The target is the biotin carboxyl carrier protein of bacterial acetyl-CoA carboxylase, which shuttles its attached biotin between the enzyme's active sites.

Target sequence: MDFKDLKRLVDLVEKANVSHVSIDENGTKIEIKKEFSSSSQSVVIPQQQFSQFQQAAPVAPQGNTQAPDSSENPEKAKKDDNVIEFKSQMVGTFYTSSSPESPPFVKVGDSVESGKTLCVIEAMKLFNEIECDCSGVIEEICVKNEQAVEFGQTLFLIRKA

The starting design is a helical minibinder of 90 residues: SSFILYNLEKIYEKAEKLKELVPDEEDTIEDMLRYLRHLMQNLGDRKLIKKILKIMEKSLRMMMRENDFSEEIEKLIREIIRIIREVINQ

The two are predicted to dock like this:
Amino acid sequence: MDFKDLKRLVDLVEKANVSHVSIDENGTKIEIKKEFSSSSQSVVIPQQQFSQFQQAAPVAPQGNTQAPDSSENPEKAKKDDNVIEFKSQMVGTFYTSSSPESPPFVKVGDSVESGKTLCVIEAMKLFNEIECDCSGVIEEICVKNEQAVEFGQTLFLIRKA
Amino acid sequence: SSFILYNLEKIYEKAEKLKELVPDEEDTIEDMLRYLRHLMQNLGDRKLIKKILKIMEKSLRMMMRENDFSEEIEKLIREIIRIIREVINQ
């Protein structure tokens, strides 16, 4: 462990104009976060510890978070173990087909398998075919043709075969 | 590894310079910068990094084909592509 390496990493993060960098080298994990949108100096407190403590801490029987608008994840109770959320790895514009005159690649009820093209996402002026990575049945198409999509946005619900 | 981070950072810096030199392609280059920031937050996902960098290379090559850029601008784009390929091919 070398203080020079930490300083160099901090300098790279500053020059790269990024808000968060994480490196895992030789089993050593180094994480640097930069508050980009705030002008006030942030106190350097391990935010990871605070998040983990909130997540891992036993919940008090009464629960200090009984505020009505800040409930525990209610979507957990509705989750079906046989349904996969197929999420976007890209940002751009979602298209259901290869061209306006072509039929959609898939529709609700279709069987799909690994390698099947599900949609196209336009990014960086290129049309990028998005292939399925599992086998199942399309249960829902969560976005509309020509809709903007973001990283991690659910595009399809796929029921496992 | 610091190899991937170092090269992503170099690509980012050169893409920022390119954006200043080619205002007509600003939106496309901003998308590239957004993708690079995302990759820097996801350094362990080697499959994602390669996928996105391949798309970025294709976009940069198309940009050169569709525009009549100066030799200086084309040289900058080719430098970006070279670094992209080094990351993809490791």

The site on the target comprises Gln89, Met90 and Val91, the stretch from Ala123 to Leu126, and Asn128 and Phe151. The binder covers this largely nonpolar surface with its second and third helices. Nothing here is measured: all structures and effects on binding are computed.

Each variant makes one substitution in the current lead, initially the starting design. Below, residues numbered 89 or higher are the target's, and the rest are the binder's unless stated otherwise.

Is the Tyr35His variant predicted to bind better than the starting design?

Result: Yes, far better, and it becomes the current lead. On the second helix, histidine keeps tyrosine's hydrogen bond to the Val91 backbone and its packing against Met90, Val91, Met124 and Phe151, giving up only Ala123. As the binder shifts, Asp31 packs against Met124 and hydrogen-bonds to its backbone, while Lys51 bonds to Gln89. The smaller ring may let the helices settle more closely.

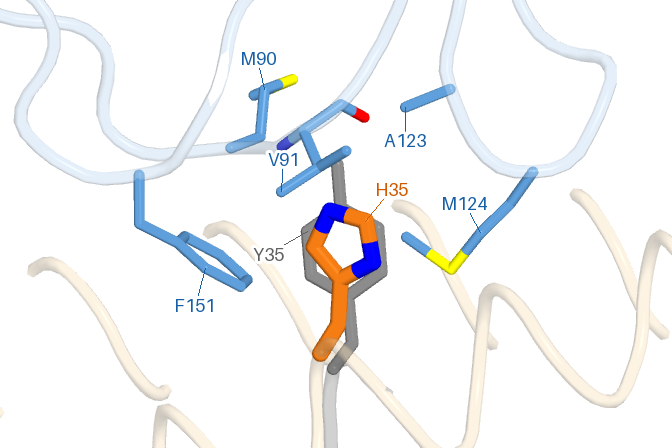
Tyr35His beside target Met90, Val91, Ala123, Met124 and Phe151, with the old side chain gray, the new one orange and target residues blue. Only one of the repeated predictions is pictured each time, with dashes for its possible hydrogen bonds; the text counts only contacts that most of the models share.

What does Arg37Glu do to predicted binding?

Result: Nothing notable. Neither residue makes lasting contact with the target from this second-helix position, which probably explains why reversing the charge matters so little.

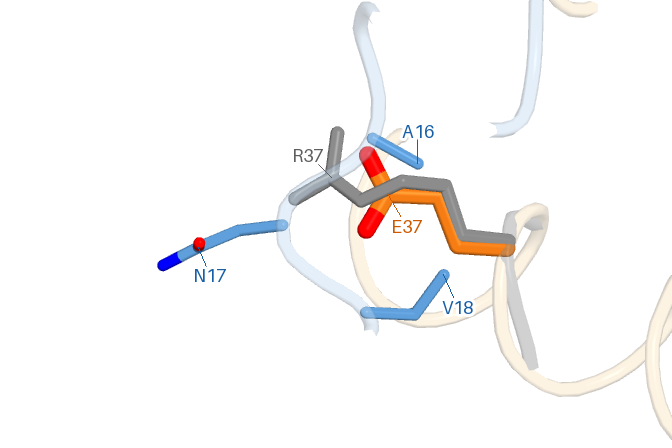
Arg37Glu with target Ala16, Asn17 and Val18.

Relative to the current lead, is Asp31Met modelled as tighter or looser?

Result: Neither. Methionine gives up aspartate's hydrogen bond to the Met124 backbone but packs against both Met124 and Val91. The binder moves, and Ile55 loses touch with Met90. The gains and losses may cancel.

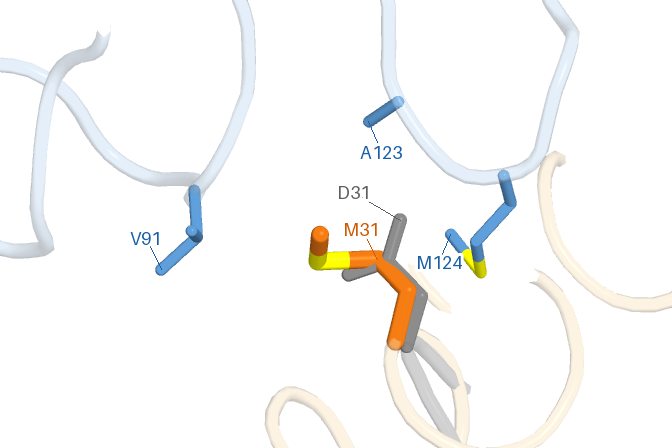
Asp31Met with target Val91, Ala123 and Met124.

What is the expected effect of Glu66Lys on binding?

Result: None. This third-helix glutamate only grazes Lys125, and lysine finds no steady partner. A shift separates Ile55 from Met90, at no evident cost.

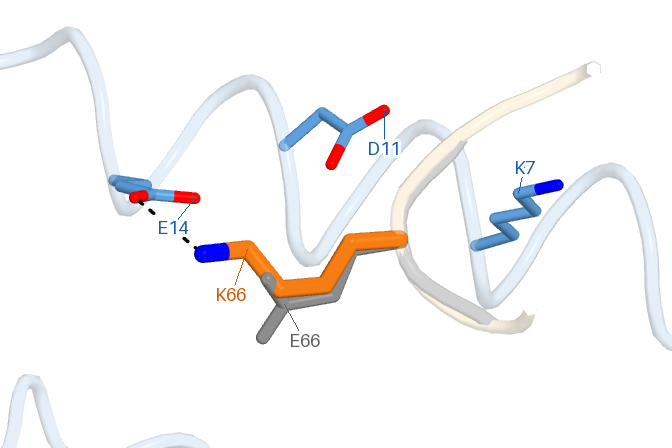
Glu66Lys with target Lys7, Asp11 and Glu14.

Is Ile52Thr predicted to bind better than the current lead?

Result: No, it is the poorer binder in the model. Isoleucine on the third helix rests against Met90, whereas threonine loses that contact and merely brushes Met124. A smaller, more polar side chain probably covers the methionine less well.

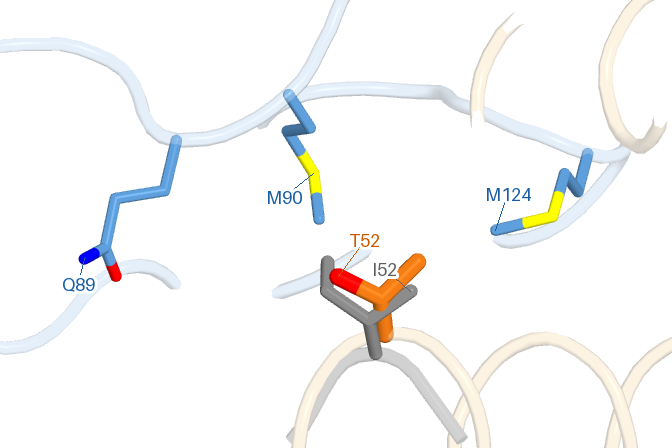
Ile52Thr with target Gln89, Met90 and Met124.

How does His35Gln affect computed binding?

Result: It weakens it. In a shifted pose, glutamine retains the Val91 backbone hydrogen bond and packs against Val91 and Met124, but loses Met90 and Phe151. The hydrogen bond alone seems insufficient, and a compact ring may fill the space better than a flexible amide.

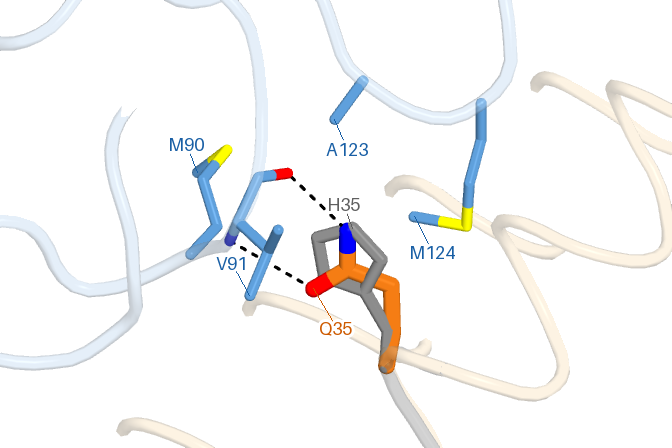
His35Gln with target Met90, Val91, Ala123 and Met124.

Is the predicted binding of His38Phe tighter or looser than the current lead's?

Result: Looser. Both rings pack against Phe151 from the second helix, so the contacts do not explain the loss. Phenylalanine may be too bulky here.

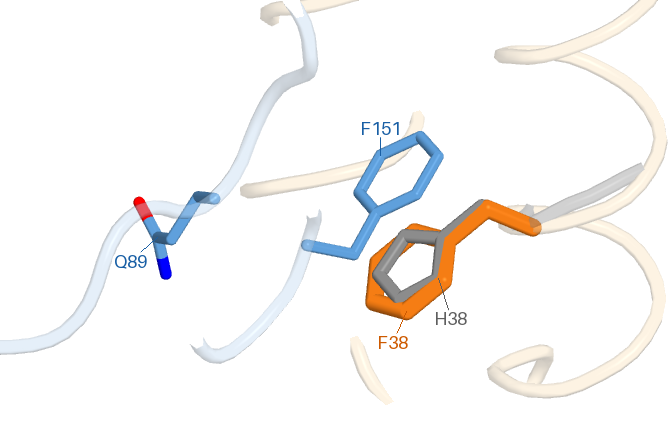
His38Phe with target Gln89 and Phe151.

What change in binding is expected from Leu48Ile?

Result: None of note. Both isomers lean on Gln89 from the third helix, suggesting that either shape fits.

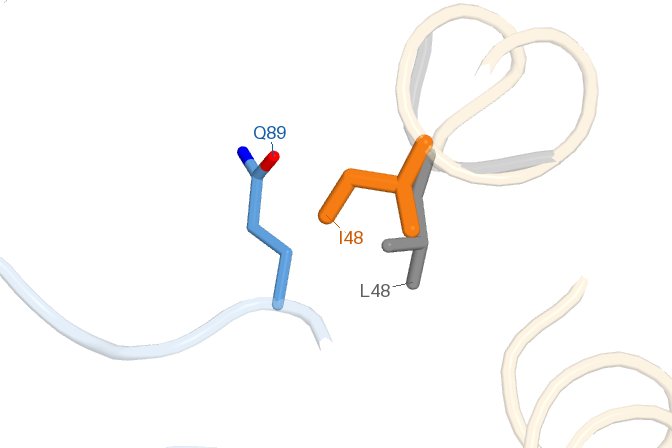
Leu48Ile with target Gln89.

Does His38Ile give a better predicted binder than the current lead?

Result: Yes, and it becomes the new lead. Isoleucine takes over the packing against Phe151, and the binder shifts so that Asn42 and Leu48 also reach that ring, while His35 lets go of Phe151 and Met124. A compact aliphatic side chain may leave room for neighbours to gather around Phe151 in a way that histidine and phenylalanine do not.

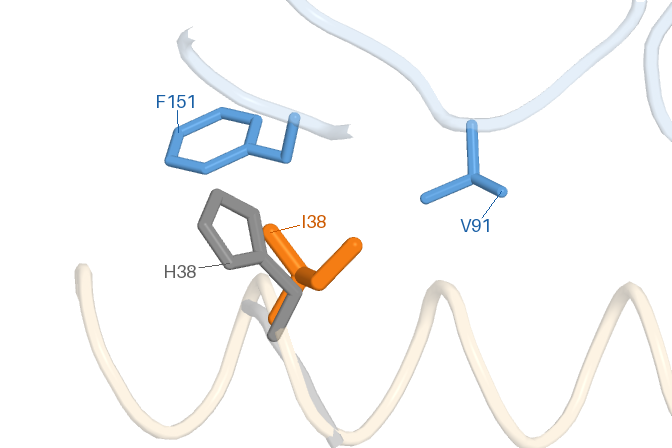
His38Ile with target Val91 and Phe151.

What does Ile52Lys do to modelled binding?

Result: It weakens it greatly. Lysine still touches Met90, and it adds packing and a backbone hydrogen bond at Gln89. But the binder is displaced: Lys51 loses its own bond to Gln89, and His35 trades Met90 for Met124. As with threonine, polarity seems unwelcome, and partly burying a charge may cost more than the new bond repays.

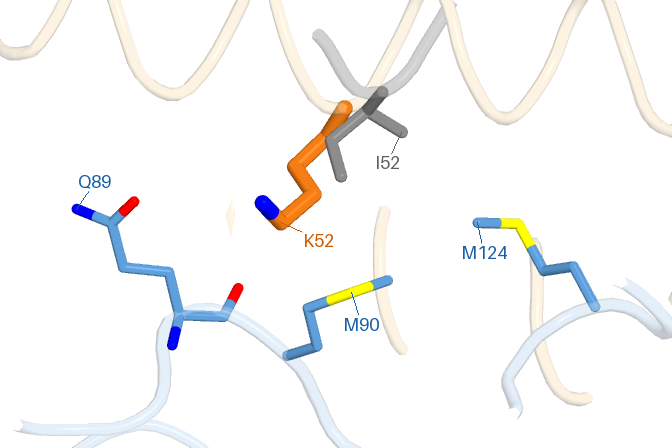
Ile52Lys with target Gln89, Met90 and Met124.

Is Gly44Asp predicted to bind more tightly or more loosely than the current lead?

Result: Neither. The pose moves, but this position in the loop between the second and third helices has no steady target contact with either residue.

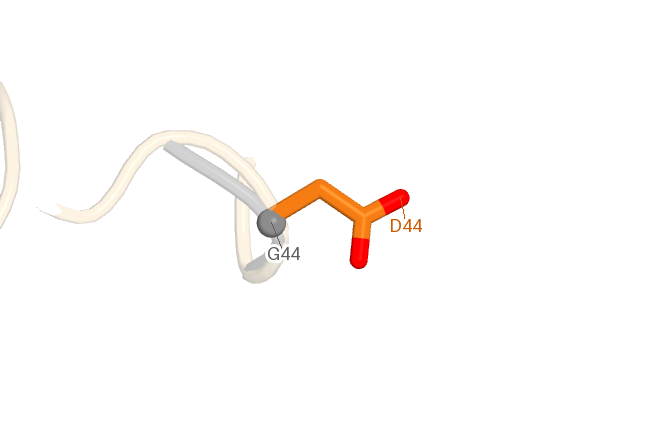
Gly44Asp, with no target residue near enough to draw.

What is the computed consequence of Met32Tyr for binding?

Result: Little or none. Tyrosine packs against Met124 from the second helix, as methionine does. After a shift, His35 gains contact with Met124 and Thr28 loses it, apparently an even exchange.

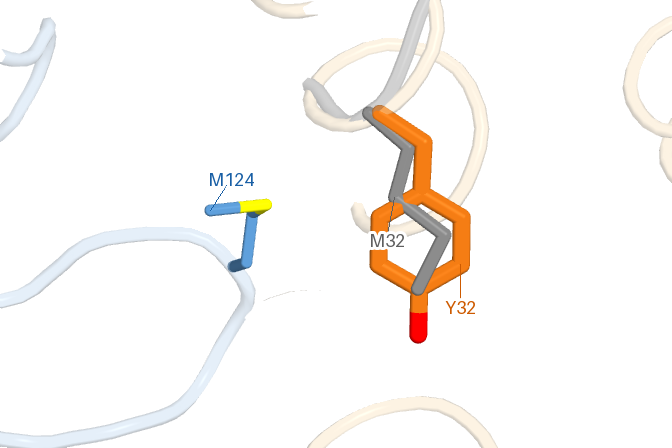
Met32Tyr with target Met124.

Is Glu9Arg expected to bind better than the current lead?

Result: No, they are on par. This position lies on the first helix, outside the interface, and neither charge engages the target consistently.

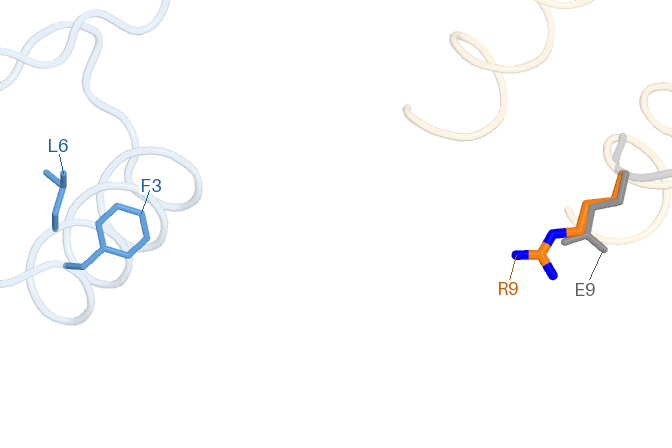
Glu9Arg with target Phe3 and Leu6.

What does Ile55Ser do to predicted binding?

Result: It weakens it sharply. Isoleucine on the third helix spans Met90, Met124 and Asn128. Serine makes only a hydrogen bond to Asn128, and the pose changes. That bond probably cannot replace the nonpolar cover over the methionines.

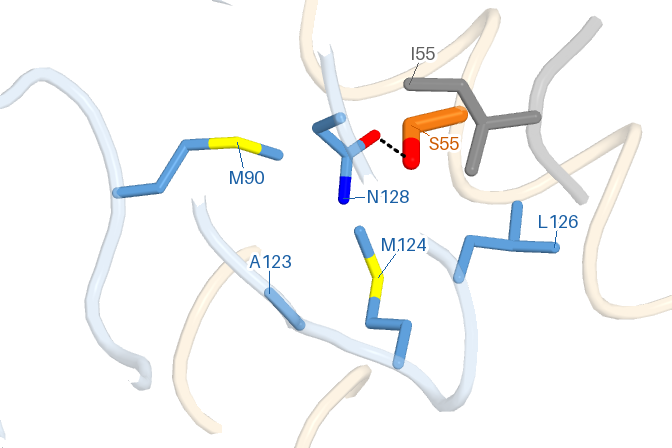
Ile55Ser with target Met90, Ala123, Met124, Leu126 and Asn128.

Is Leu48Phe modelled as tighter or looser than the current lead?

Result: Much looser. Phenylalanine touches Gln89 and Phe151 just as leucine does, but the binder shifts and Asn42 comes away from Phe151. Since isoleucine is tolerated here in an earlier lead, the ring's bulk is a plausible cause.

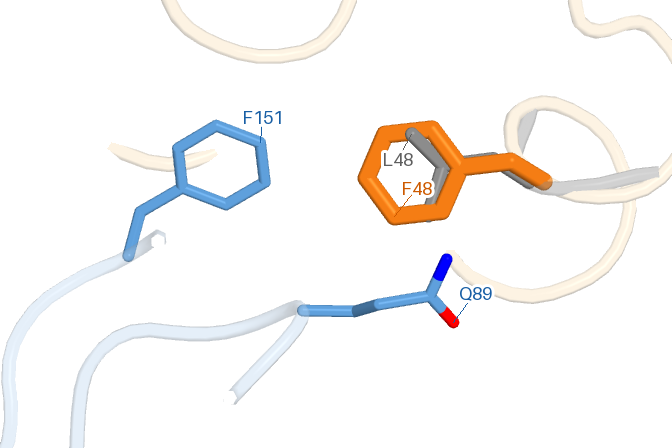
Leu48Phe with target Gln89 and Phe151.

In brief, what is the expected effect of His35Glu on binding?

Result: A decline. Glutamate keeps Met90 and the Val91 backbone hydrogen bond but swaps packing on Val91 for Met124. The binder moves, and Asp31 loses its bond to the Met124 backbone. Like glutamine, glutamate lacks the compact ring, and its charge may suit this nonpolar patch poorly.

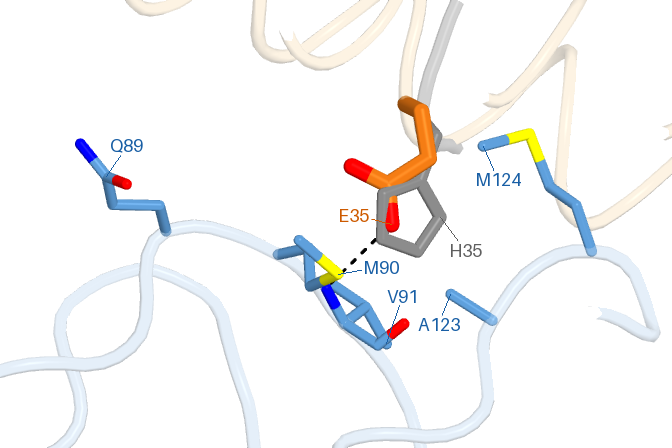
His35Glu with target Gln89, Met90, Val91, Ala123 and Met124.

Is Glu9Tyr predicted to be a better binder than the current lead?

Result: No, they are about equal. Unlike glutamate, tyrosine reaches the target's Lys7 and Val10, and in the shifted pose the binder's Arg37 meets the target's Phe3. These contacts lie outside the main site and seem to add little.

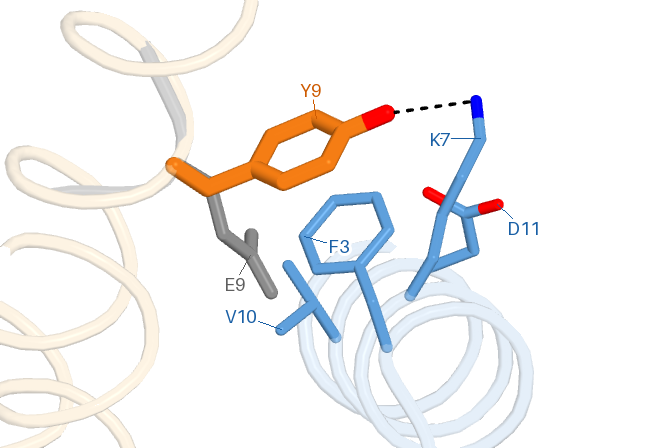
Glu9Tyr with target Phe3, Lys7, Val10 and Asp11.

The best design overall carries Tyr35His and His38Ile. It is predicted to bind far better than the starting design, with a confidently modelled interface.

Final sequence: SSFILYNLEKIYEKAEKLKELVPDEEDTIEDMLRHLRILMQNLGDRKLIKKILKIMEKSLRMMMRENDFSEEIEKLIREIIRIIREVINQ

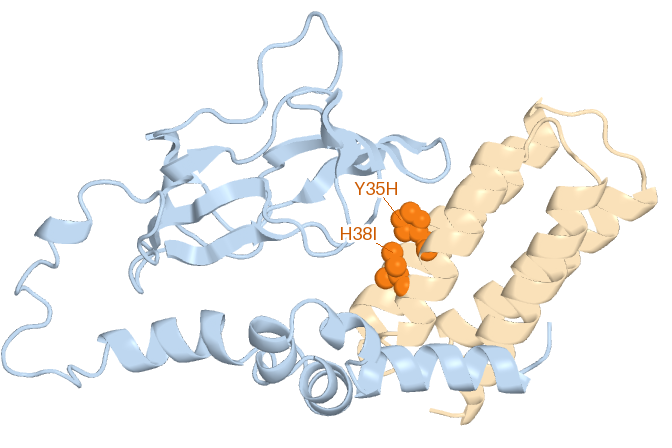
The final complex, with the target pale blue, the binder pale orange and the side chains that differ from the start as orange spheres.

The predictions favor a binder that covers the target's Met90, Val91, Met124 and Phe151 with snug, moderately sized side chains. Histidine is the best residue tried at binder position 35, where it packs against Met90 and Val91 and bonds to the Val91 backbone. Positions 52 and 55 favor nonpolar isoleucine over the target's methionines. Around Phe151 and Gln89, the preference is for branched aliphatic residues: isoleucine at 38 and leucine at 48, where isoleucine also serves in an earlier lead.

Around this core, the model places hydrogen bonds from Asp31 and Ser59 to the Met124 backbone and from Lys51 to Gln89. Glu25 forms a salt bridge with Lys125, and Lys58 and Met62 pack against Leu126. Of these binder residues, only Asp31 is varied, and methionine does as well there. Position 32 accepts tyrosine, and the substitutions tried at 9, 37, 44 and 66 make little predicted difference.

The predictions argue against large aromatic rings at 35, 38 and 48, against glutamine or glutamate at 35, and against polar or charged replacements at 52 and 55, even when they bring a new hydrogen bond.